The starting design was a 94-residue minibinder directed at a MaoC/PaaZ C-terminal domain-containing protein from Bacillales. It could not be placed on the target with any confidence. All structures and effects described here came from computational models, and none was checked by experiment.

Target sequence: MGIESKTLLNKEIPKLVKESITQVQLVKYAGASGDYNRIHIDEEFAKNTPLKGTIAHGMLSMGFLGQYLDKIAGDVYDVKNFKVRFRSMVRPGDTITCIAEVLNGDHQEISLELKALNQYNDTVISGNAVLLVKE

Starting design: MLEKEARLFSKKLNVELTLKIRAKDQDDIEVDVEADKGYRASVKFIYTITLEDGTEAQYWVATIMDKDDEQLEVLVFFIVVKDGEITVKQLEEN

Co-folded model of the target and the binder:
């Protein structure tokens, strides 16, 4: 019946649910990234813009899919060609669920479609990656 | 390559920004910005949304700074590249 247990070909991939995002996380990420734009860190400033509140850095949100992809790859695959598109704002209070779908592949190479969804089931980030079996 | 020049306006600071936009398509957009009256400005892409008709729009922020790089205001605008045209619109403030 094909290759057992160690490859993702023809298997459903488990979701990853992230804990609620906090304003403290955004401030910590600003320090780590060097991106101190007030739309990320200054609640009073940000709520008086058309954004109506602080938003996460795009790269912080990309990290959710990066973590998810590492879990999917485990010890079996190397990750290649990871690309993302930012689809919606991520804000303090949001919860993020990462999902993946196998688009195509064989025993050596799997192409994935990735999404991060908020609590309203909106796609906040979409992405693609290629997994290569390690040798 | 498509090109467009557009204006944003800060009511708070009474400052006009000039955007110069170059795009090959909706996925390949470059934006430069200049502010008048001695202010400085920078732009940053935030995310892409899908409109009701399936059209994709990129949301951006323009940050206005003084000579000491103090961030004074953020304007939000979106860009659509469709059918060989660039459309730019600033979101209104309250």
């Amino acid at each position: 019946m094909g290759i057992e247990s160690k490859t993702l070909l023809n298997k459903e991939i488990p979701k990853l649910v992230k804990e609620s995002i906090t304003q403290v996380q955004l401030v910590k990420y600003a320090g780590a990234s060097g991106d101190y734009n007030r739309i990320h860190i200054d609640e009073e400033f940000a709520k008086n813009t058309p954004l109506k509140g602080t938003i996460a850095h795009g790269m912080l949100s990309m990290g959710f899919l990066g973590q998810y992809l590492d879990k999917i790859a485990g010890d079996v695959y190397d990750v290649k060609n990871f690309k993302v598109r930012f689809r919606s704002m991520v804000r303090p209070g949001d919860t993020i669920t990462c999902i993946a779908e196998v688009l195509n592949g064989d025993h050596q190479e799997i192409s994935l479609e990735l999404k991060a969804l908020n609590q309203y089931n909106d796609t906040v980030i979409s992405g693609n990656a290629v997994l290569l079996v390690k040798e | 390559m498509l090109e467009k020049e557009a204006r944003l306006f800060s009511k708070k600071l009474n400052v006009e920004l000039t955007l110069k936009i170059r795009a090959k398509d909706q996925d390949d957009i470059e934006v430069d910005v200049e502010a008048d009256k001695g202010y400085r400005a920078s732009v940053k892409f935030i995310y892409t949304i899908t409109l009701e008709d399936g059209t994709e729009a990129q949301y951006w922020v323009a940050t206005i700074m003084d000579k000491d790089d103090e961030q004074l205001e953020v304007l939000v605008f979106f860009i659509v590249v469709k059918d060989g045209e660039i459309t730019v619109k600033q979101l209104e403030e309250n």

Each round altered the template, meaning the highest-ranked binder at that point, and was judged against it.

In round 1, the substitution K44->E in the binder's fourth strand gave a predicted gain. The binder now adopted a defined pose, although it left E44 near the like charge of target D35. That pairing would normally be repulsive, so the local contacts did not explain the gain. The variant became the template.

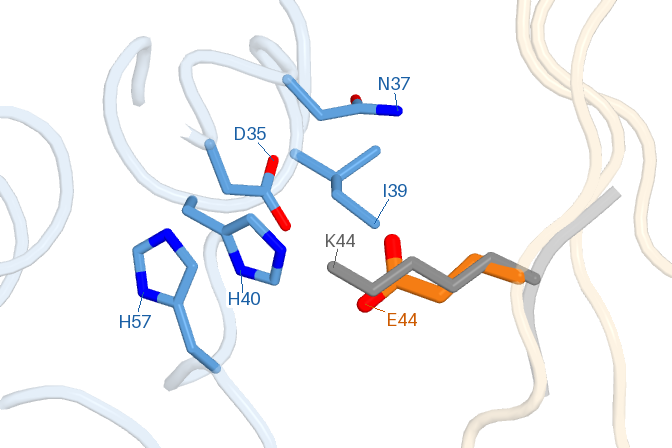
Close-up of K44->E, with the old side chain in gray, the new one in orange and target residues D35, N37, I39, H40 and H57 in blue. These views use one predicted model apiece and draw its polar contacts as dashes; the description keeps to bonds found in a majority of the models.

Round 2 introduced I49->P in a binder loop and was predicted to boost binding greatly. I49 had made no consistent contact, and P49 only grazed target R87. Elsewhere, binder V61 moved from target L51 to I39, while binder V74 and E93 stopped packing against target T49 and P50, respectively. Proline restricts the backbone, so it may have helped by shaping the loop and reseating the binder. The substitution was carried forward.

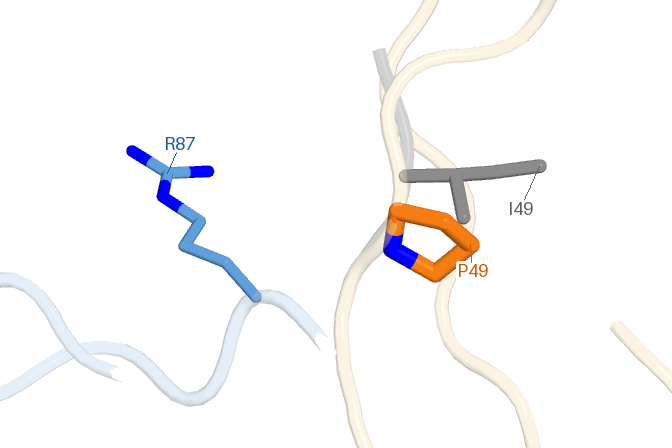
The I49->P substitution beside target R87.

In round 3, E73->Q in the sixth strand was predicted to be neutral. The glutamate had lain at the edge of target F45, and the uncharged amide lightly touched both F45 and T49. Binder Q71 lost its hydrogen bond to the backbone of target Y36 at no evident cost. The template was unchanged.

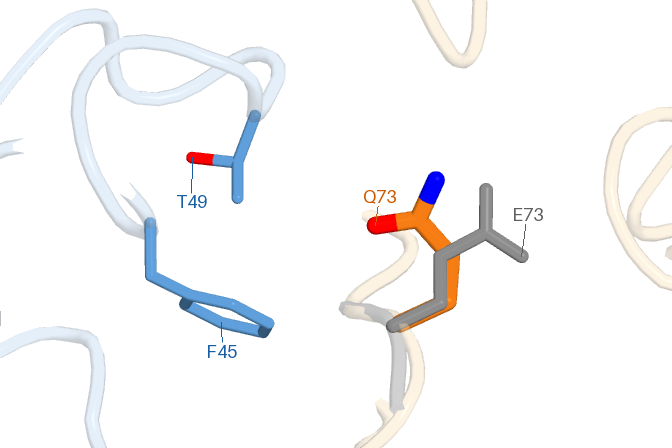
E73->Q, shown with target F45 and T49.

Round 4 combined D27->E, Y47->S and E93->T, and the variant ranked lower. In the fourth strand, Y47 had lain across target F86, R87, S88 and M89, whereas the small serine reached only F86 and S88. In the binder's loops, E27 preserved the salt bridge to target R85, T93 settled against target P50, and T48 gained a hydrogen bond to the backbone of target F86. Loss of the broad aromatic surface was a plausible cause, although it was not isolated. None of the substitutions was kept.

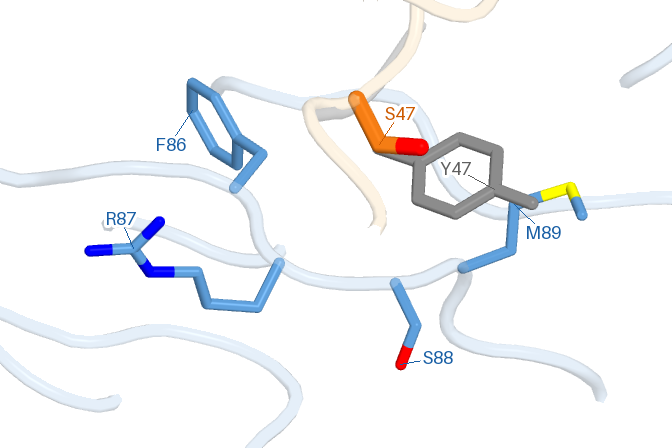
Y47->S, shown with target F86, R87, S88 and M89.

The loop substitution Q71->E, in round 5, was predicted to diminish binding and was dropped. Q71 had rested against target N37 and R38 and hydrogen-bonded to the backbone of Y36 and R38. Glutamate retained the N37 and R38 contacts but lost the bond to Y36, and binder V61 shifted from target I39 to L51. Since the Y36 bond had been dispensable in round 3, the cost may have come from placing a charge, with no hydrogen-bond donor, against this target backbone.

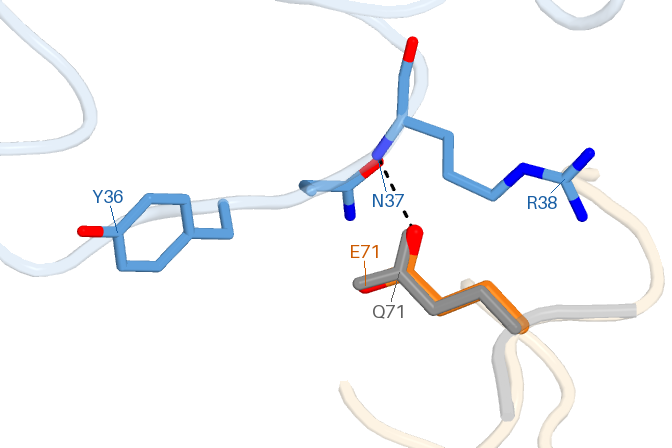
Q71->E next to target Y36, N37 and R38.

Round 6 tested E73->W, which left the ranking essentially unchanged. Where glutamate had only brushed target F45, the indole lay against target N48 and T49, and binder Y59 gained contact with target L51 and M89. Meanwhile binder V61 traded target I39 for L51, and binder Q71 lost its bond to target Y36. The added packing brought no net advantage, and the template stood.

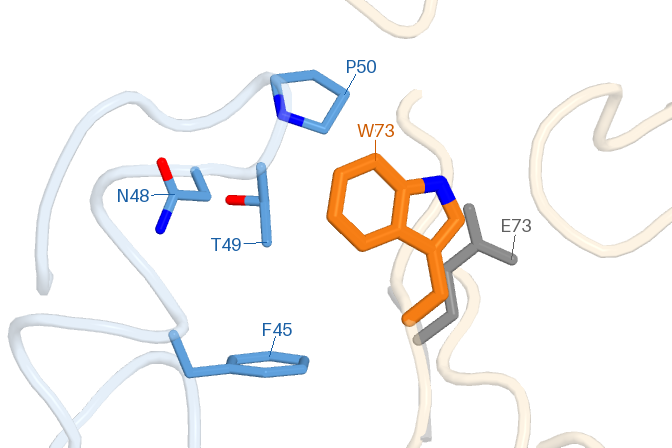
E73->W among target F45, N48, T49 and P50.

In round 7, L72->R in the sixth strand produced a large predicted loss and was discarded. L72 had made only glancing contact with target F45, yet the arginine variant could no longer be placed reliably. So slight a contact did not account for the result; the leucine may instead have supported the binder's own structure.

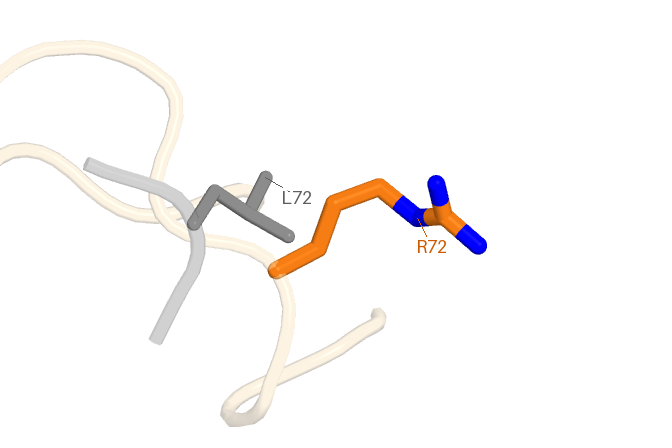
Close-up of L72->R, with no target residue near enough to be drawn.

Round 8 made the substitution V74->Y in the same strand, and it was predicted to be strongly deleterious. V74 had nestled against the hydrophobic target residues I39 and F45. Tyrosine kept those contacts and added hydrogen bonds to target N37 and the backbone of R38. However, binder V61, Q71 and V76 lost their respective contacts with target I39, Y36 and L51, while binder Y59 and V61 moved onto L51. The ring was probably too bulky for a site that suited valine, and V74 was retained.

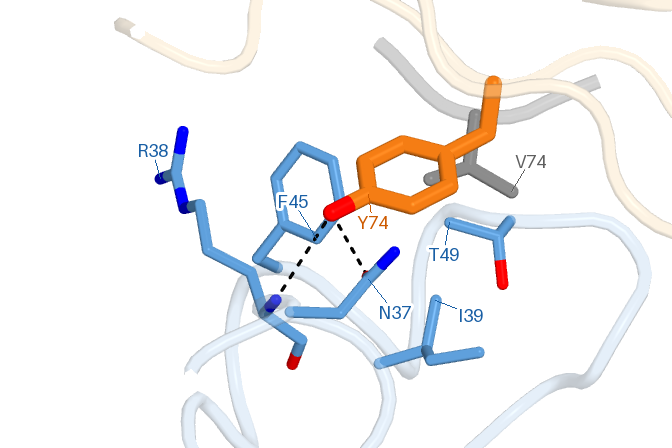
V74->Y, shown with target N37, R38, I39, F45 and T49.

With E73->D, round 9 brought no appreciable change in predicted binding. The shorter acid skimmed target F45 just as glutamate had, and the other contacts were undisturbed. The template remained as it was.

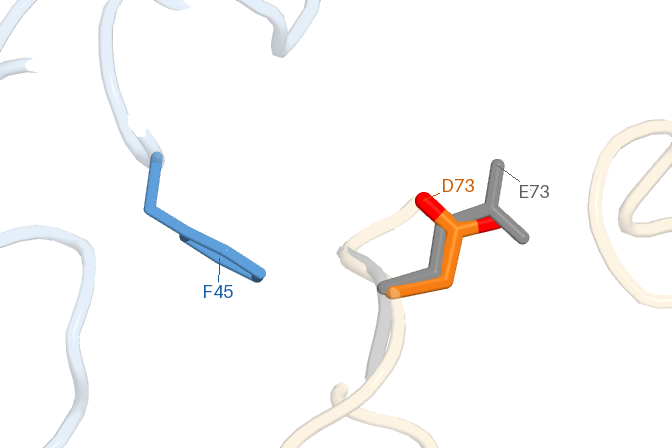
E73->D beside target F45.

Round 10 combined E44->T, T48->Y and V76->Y and ranked far lower. T44 removed the like-charge pairing with target D35 but made no lasting contact of its own. Y48 kept the loop's backbone hydrogen bond with target F86 and added packing against R85. In the sixth strand, Y76 extended the valine's contact with target P50 and L51 to T49, while binder V61 left target I39. Crowding by either tyrosine was possible, but the loss could not be assigned to one substitution. All were dropped.

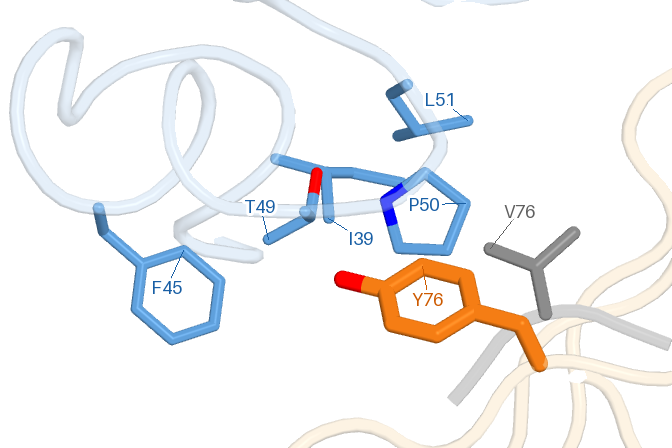
V76->Y, shown with target I39, F45, T49, P50 and L51.

In round 11, E73->I was predicted to be neutral and was not adopted. Isoleucine, like glutamate, scarcely reached target F45. Nearby packing was redistributed, with binder Y59 and V61 replacing V76 against target L51. Acidic, amide, aromatic and aliphatic side chains had now ranked alike at position 73, which suggested a peripheral role.

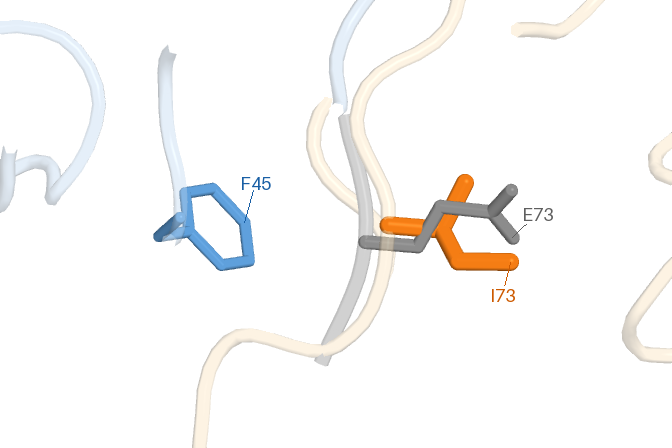
E73->I beside target F45.

Round 12 brought together E44->K, L72->I and L91->R, for a large predicted loss. K44 replaced the repulsive pairing with a salt bridge to target D35 and a hydrogen bond to H40. I72 remained at the fringe of target F45, and R91 gave up the leucine's light loop contact with target P50. Binder V61 lost target I39, and binder Q71 lost its bond to target Y36. Both variants lacking L72 had ranked far lower, which pointed to that position without excluding the others. The template was retained.

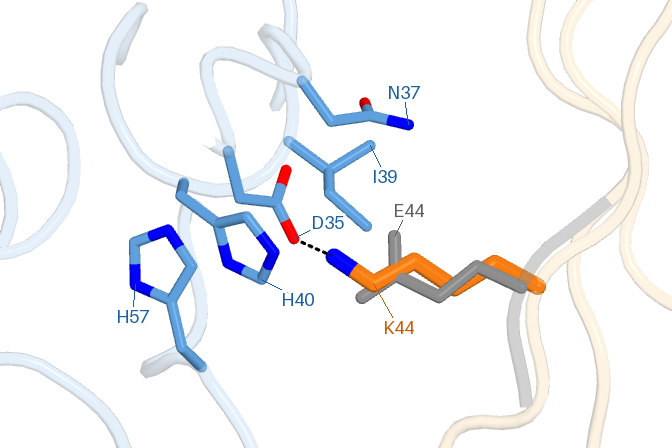
E44->K, shown with target D35, N37, I39, H40 and H57.

In round 13, the combination of I46->V, V61->M and Q71->S ranked about level with the template and did not replace it. In the fourth strand, V46 kept target M89 but no longer reached I55, and in the fifth, M61 stayed against target I39. S71 lost the bond to target Y36, yet remained hydrogen-bonded to R38, formed a bond to N37 and touched F45. A small polar residue thus seemed acceptable at position 71, although opposing effects could have cancelled.

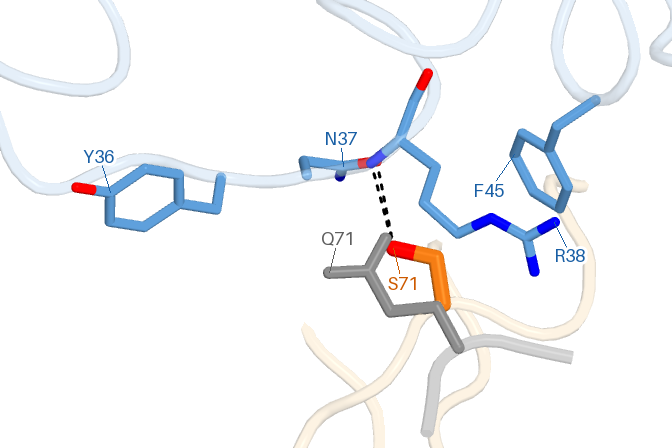
Q71->S next to target Y36, N37, R38 and F45.

Round 14 tested R7->K in the first strand, with no predicted effect on binding. Neither side chain engaged the target consistently, and the exchange preserved the positive charge. The template kept R7.

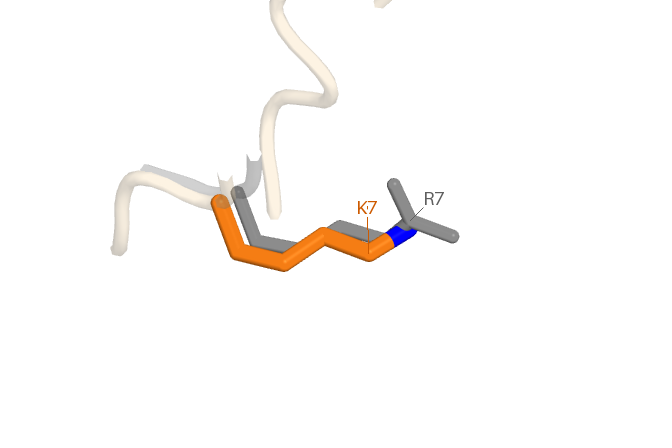
Close-up of R7->K, with no target residue within drawing range.

The substitution E44->M, in round 15, was predicted to be neutral. Methionine removed the negative charge near target D35 and made a hydrophobic contact with I39. Both changes looked favorable, so the flat result suggested that the charge pairing had imposed little net penalty. E44 stayed in the template.

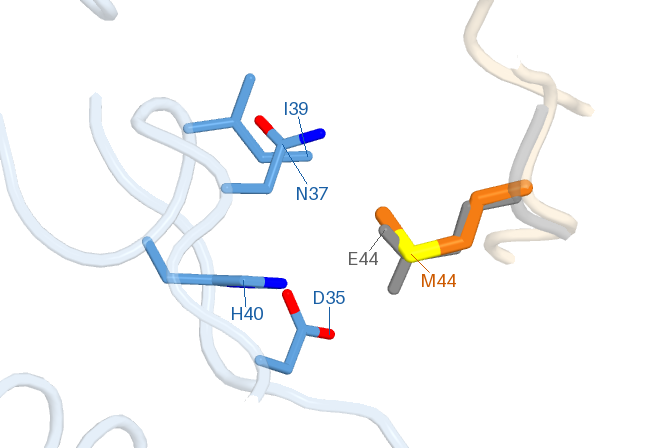
E44->M among target D35, N37, I39 and H40.

In round 16, Q71->Y ranked lower and was set aside. Tyrosine lay against target N37, R38 and F45, and its main chain still bonded to R38. The glutamine's side-chain bonds to the target backbone at Y36 and R38 were gone, however, as was the contact of binder V61 with target I39. Aromatic packing apparently did not make up for the polar fit.

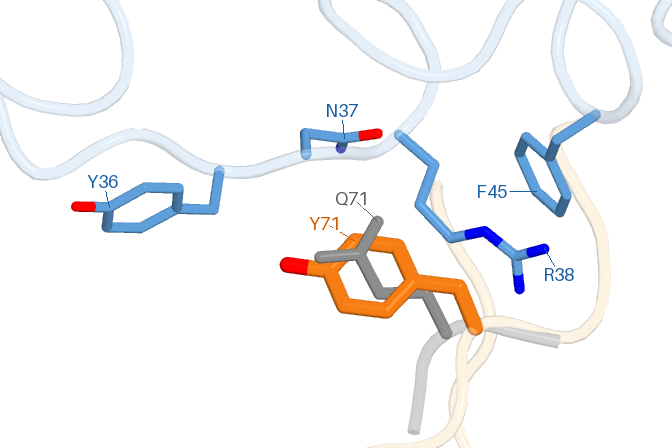
Q71->Y, shown with target Y36, N37, R38 and F45.

Round 17 combined E44->K, V61->I and E93->N and was predicted to be beneficial. K44 again formed a salt bridge with target D35 and a hydrogen bond to H40. I61 presented a slightly larger hydrophobic side chain to target I39, and N93 rested against target P50, which glutamate had only grazed. Each change was chemically reasonable, but none could be credited alone, particularly as the same lysine contacts had accompanied a large predicted loss in round 12. All three substitutions entered the template.

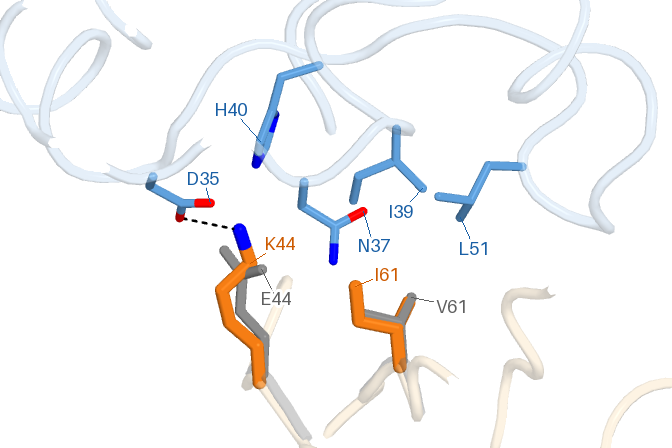
E44->K and V61->I, shown with target D35, N37, I39, H40 and L51.

In round 18, I61->Q was predicted to diminish binding. Isoleucine had sat against target I39, whereas glutamine made only marginal contact with N37 and I39. Binder V74 also lost target I39, binder I46 moved from target I55 to L51, and the binder's F45 met target F86. A polar amide seemed poorly suited to this hydrophobic patch, and I61 was kept.

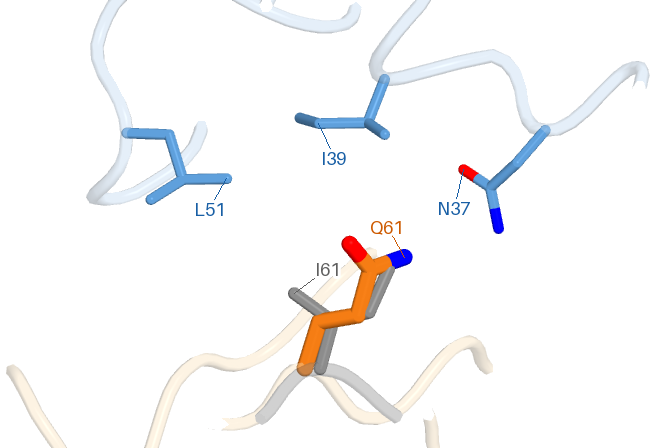
I61->Q near target N37, I39 and L51.

Round 19 introduced Q71->L, which gave a large predicted loss and was not retained. Leucine lay against target R38 and F45 but lost the packing with N37 and all of the glutamine's hydrogen bonds, including the main-chain bond to R38. Glutamate, serine and tyrosine had each preserved that bond, which may explain why leucine fared worse than any of them.

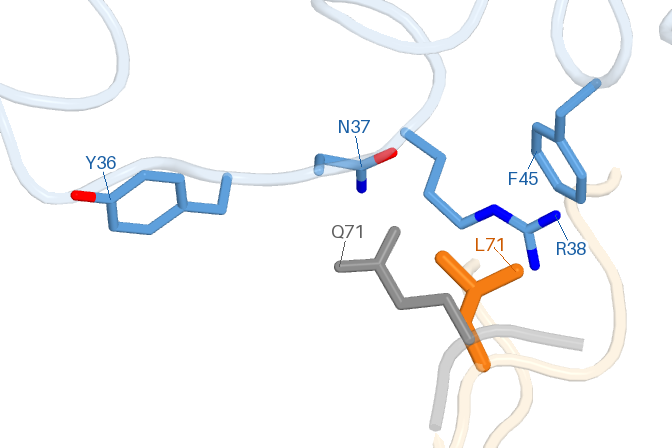
Q71->L next to target Y36, N37, R38 and F45.

The best design overall was the variant from round 17, which ranked far higher than the start and had a confidently modelled interface. It differed from the start by I49->P, V61->I and E93->N, position 44 having returned to lysine.

Final design: MLEKEARLFSKKLNVELTLKIRAKDQDDIEVDVEADKGYRASVKFIYTPTLEDGTEAQYWIATIMDKDDEQLEVLVFFIVVKDGEITVKQLENN

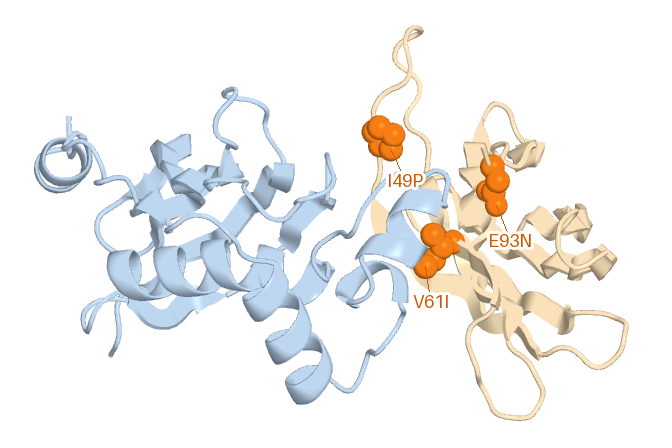
The whole final complex, with the target in pale blue, the binder in pale orange and the side chains that differ from the start as orange spheres.

Taken together, the predictions favored a binder that covered the target's hydrophobic I39, F45, P50 and L51 with modest aliphatic side chains, here I61, V74 and V76. Beside this patch they favored an uncharged polar residue at binder position 71, with glutamine hydrogen-bonding to target Y36 and R38, while binder T63 bonded to target N37. Along target residues 85 to 89, the preferred design offered hydrophobic I46, aromatic Y47 and the backbone hydrogen bonds of T48, followed by proline at 49, the single substitution with the largest predicted gain. Binder D27 and E56 formed salt bridges with target R85, and E56 also with R87, although neither charge was ever removed to test its value. Binder K44 complemented target D35 and binder N93 met target P50, but neither was shown to help on its own. Binder position 73 accepted varied chemistry, and position 7 a conservative exchange.

On the binder, the predictions disfavored glutamine at 61, acidic or hydrophobic replacements at 71, arginine at 72 and a bulky ring at 74. Less certainly, because the substitutions came in combinations, they also argued against shrinking Y47 or placing tyrosine at 48 or 76. Added contacts alone did not reliably raise a design's rank, and the favored side chains were those whose size and polarity matched the target surface they faced.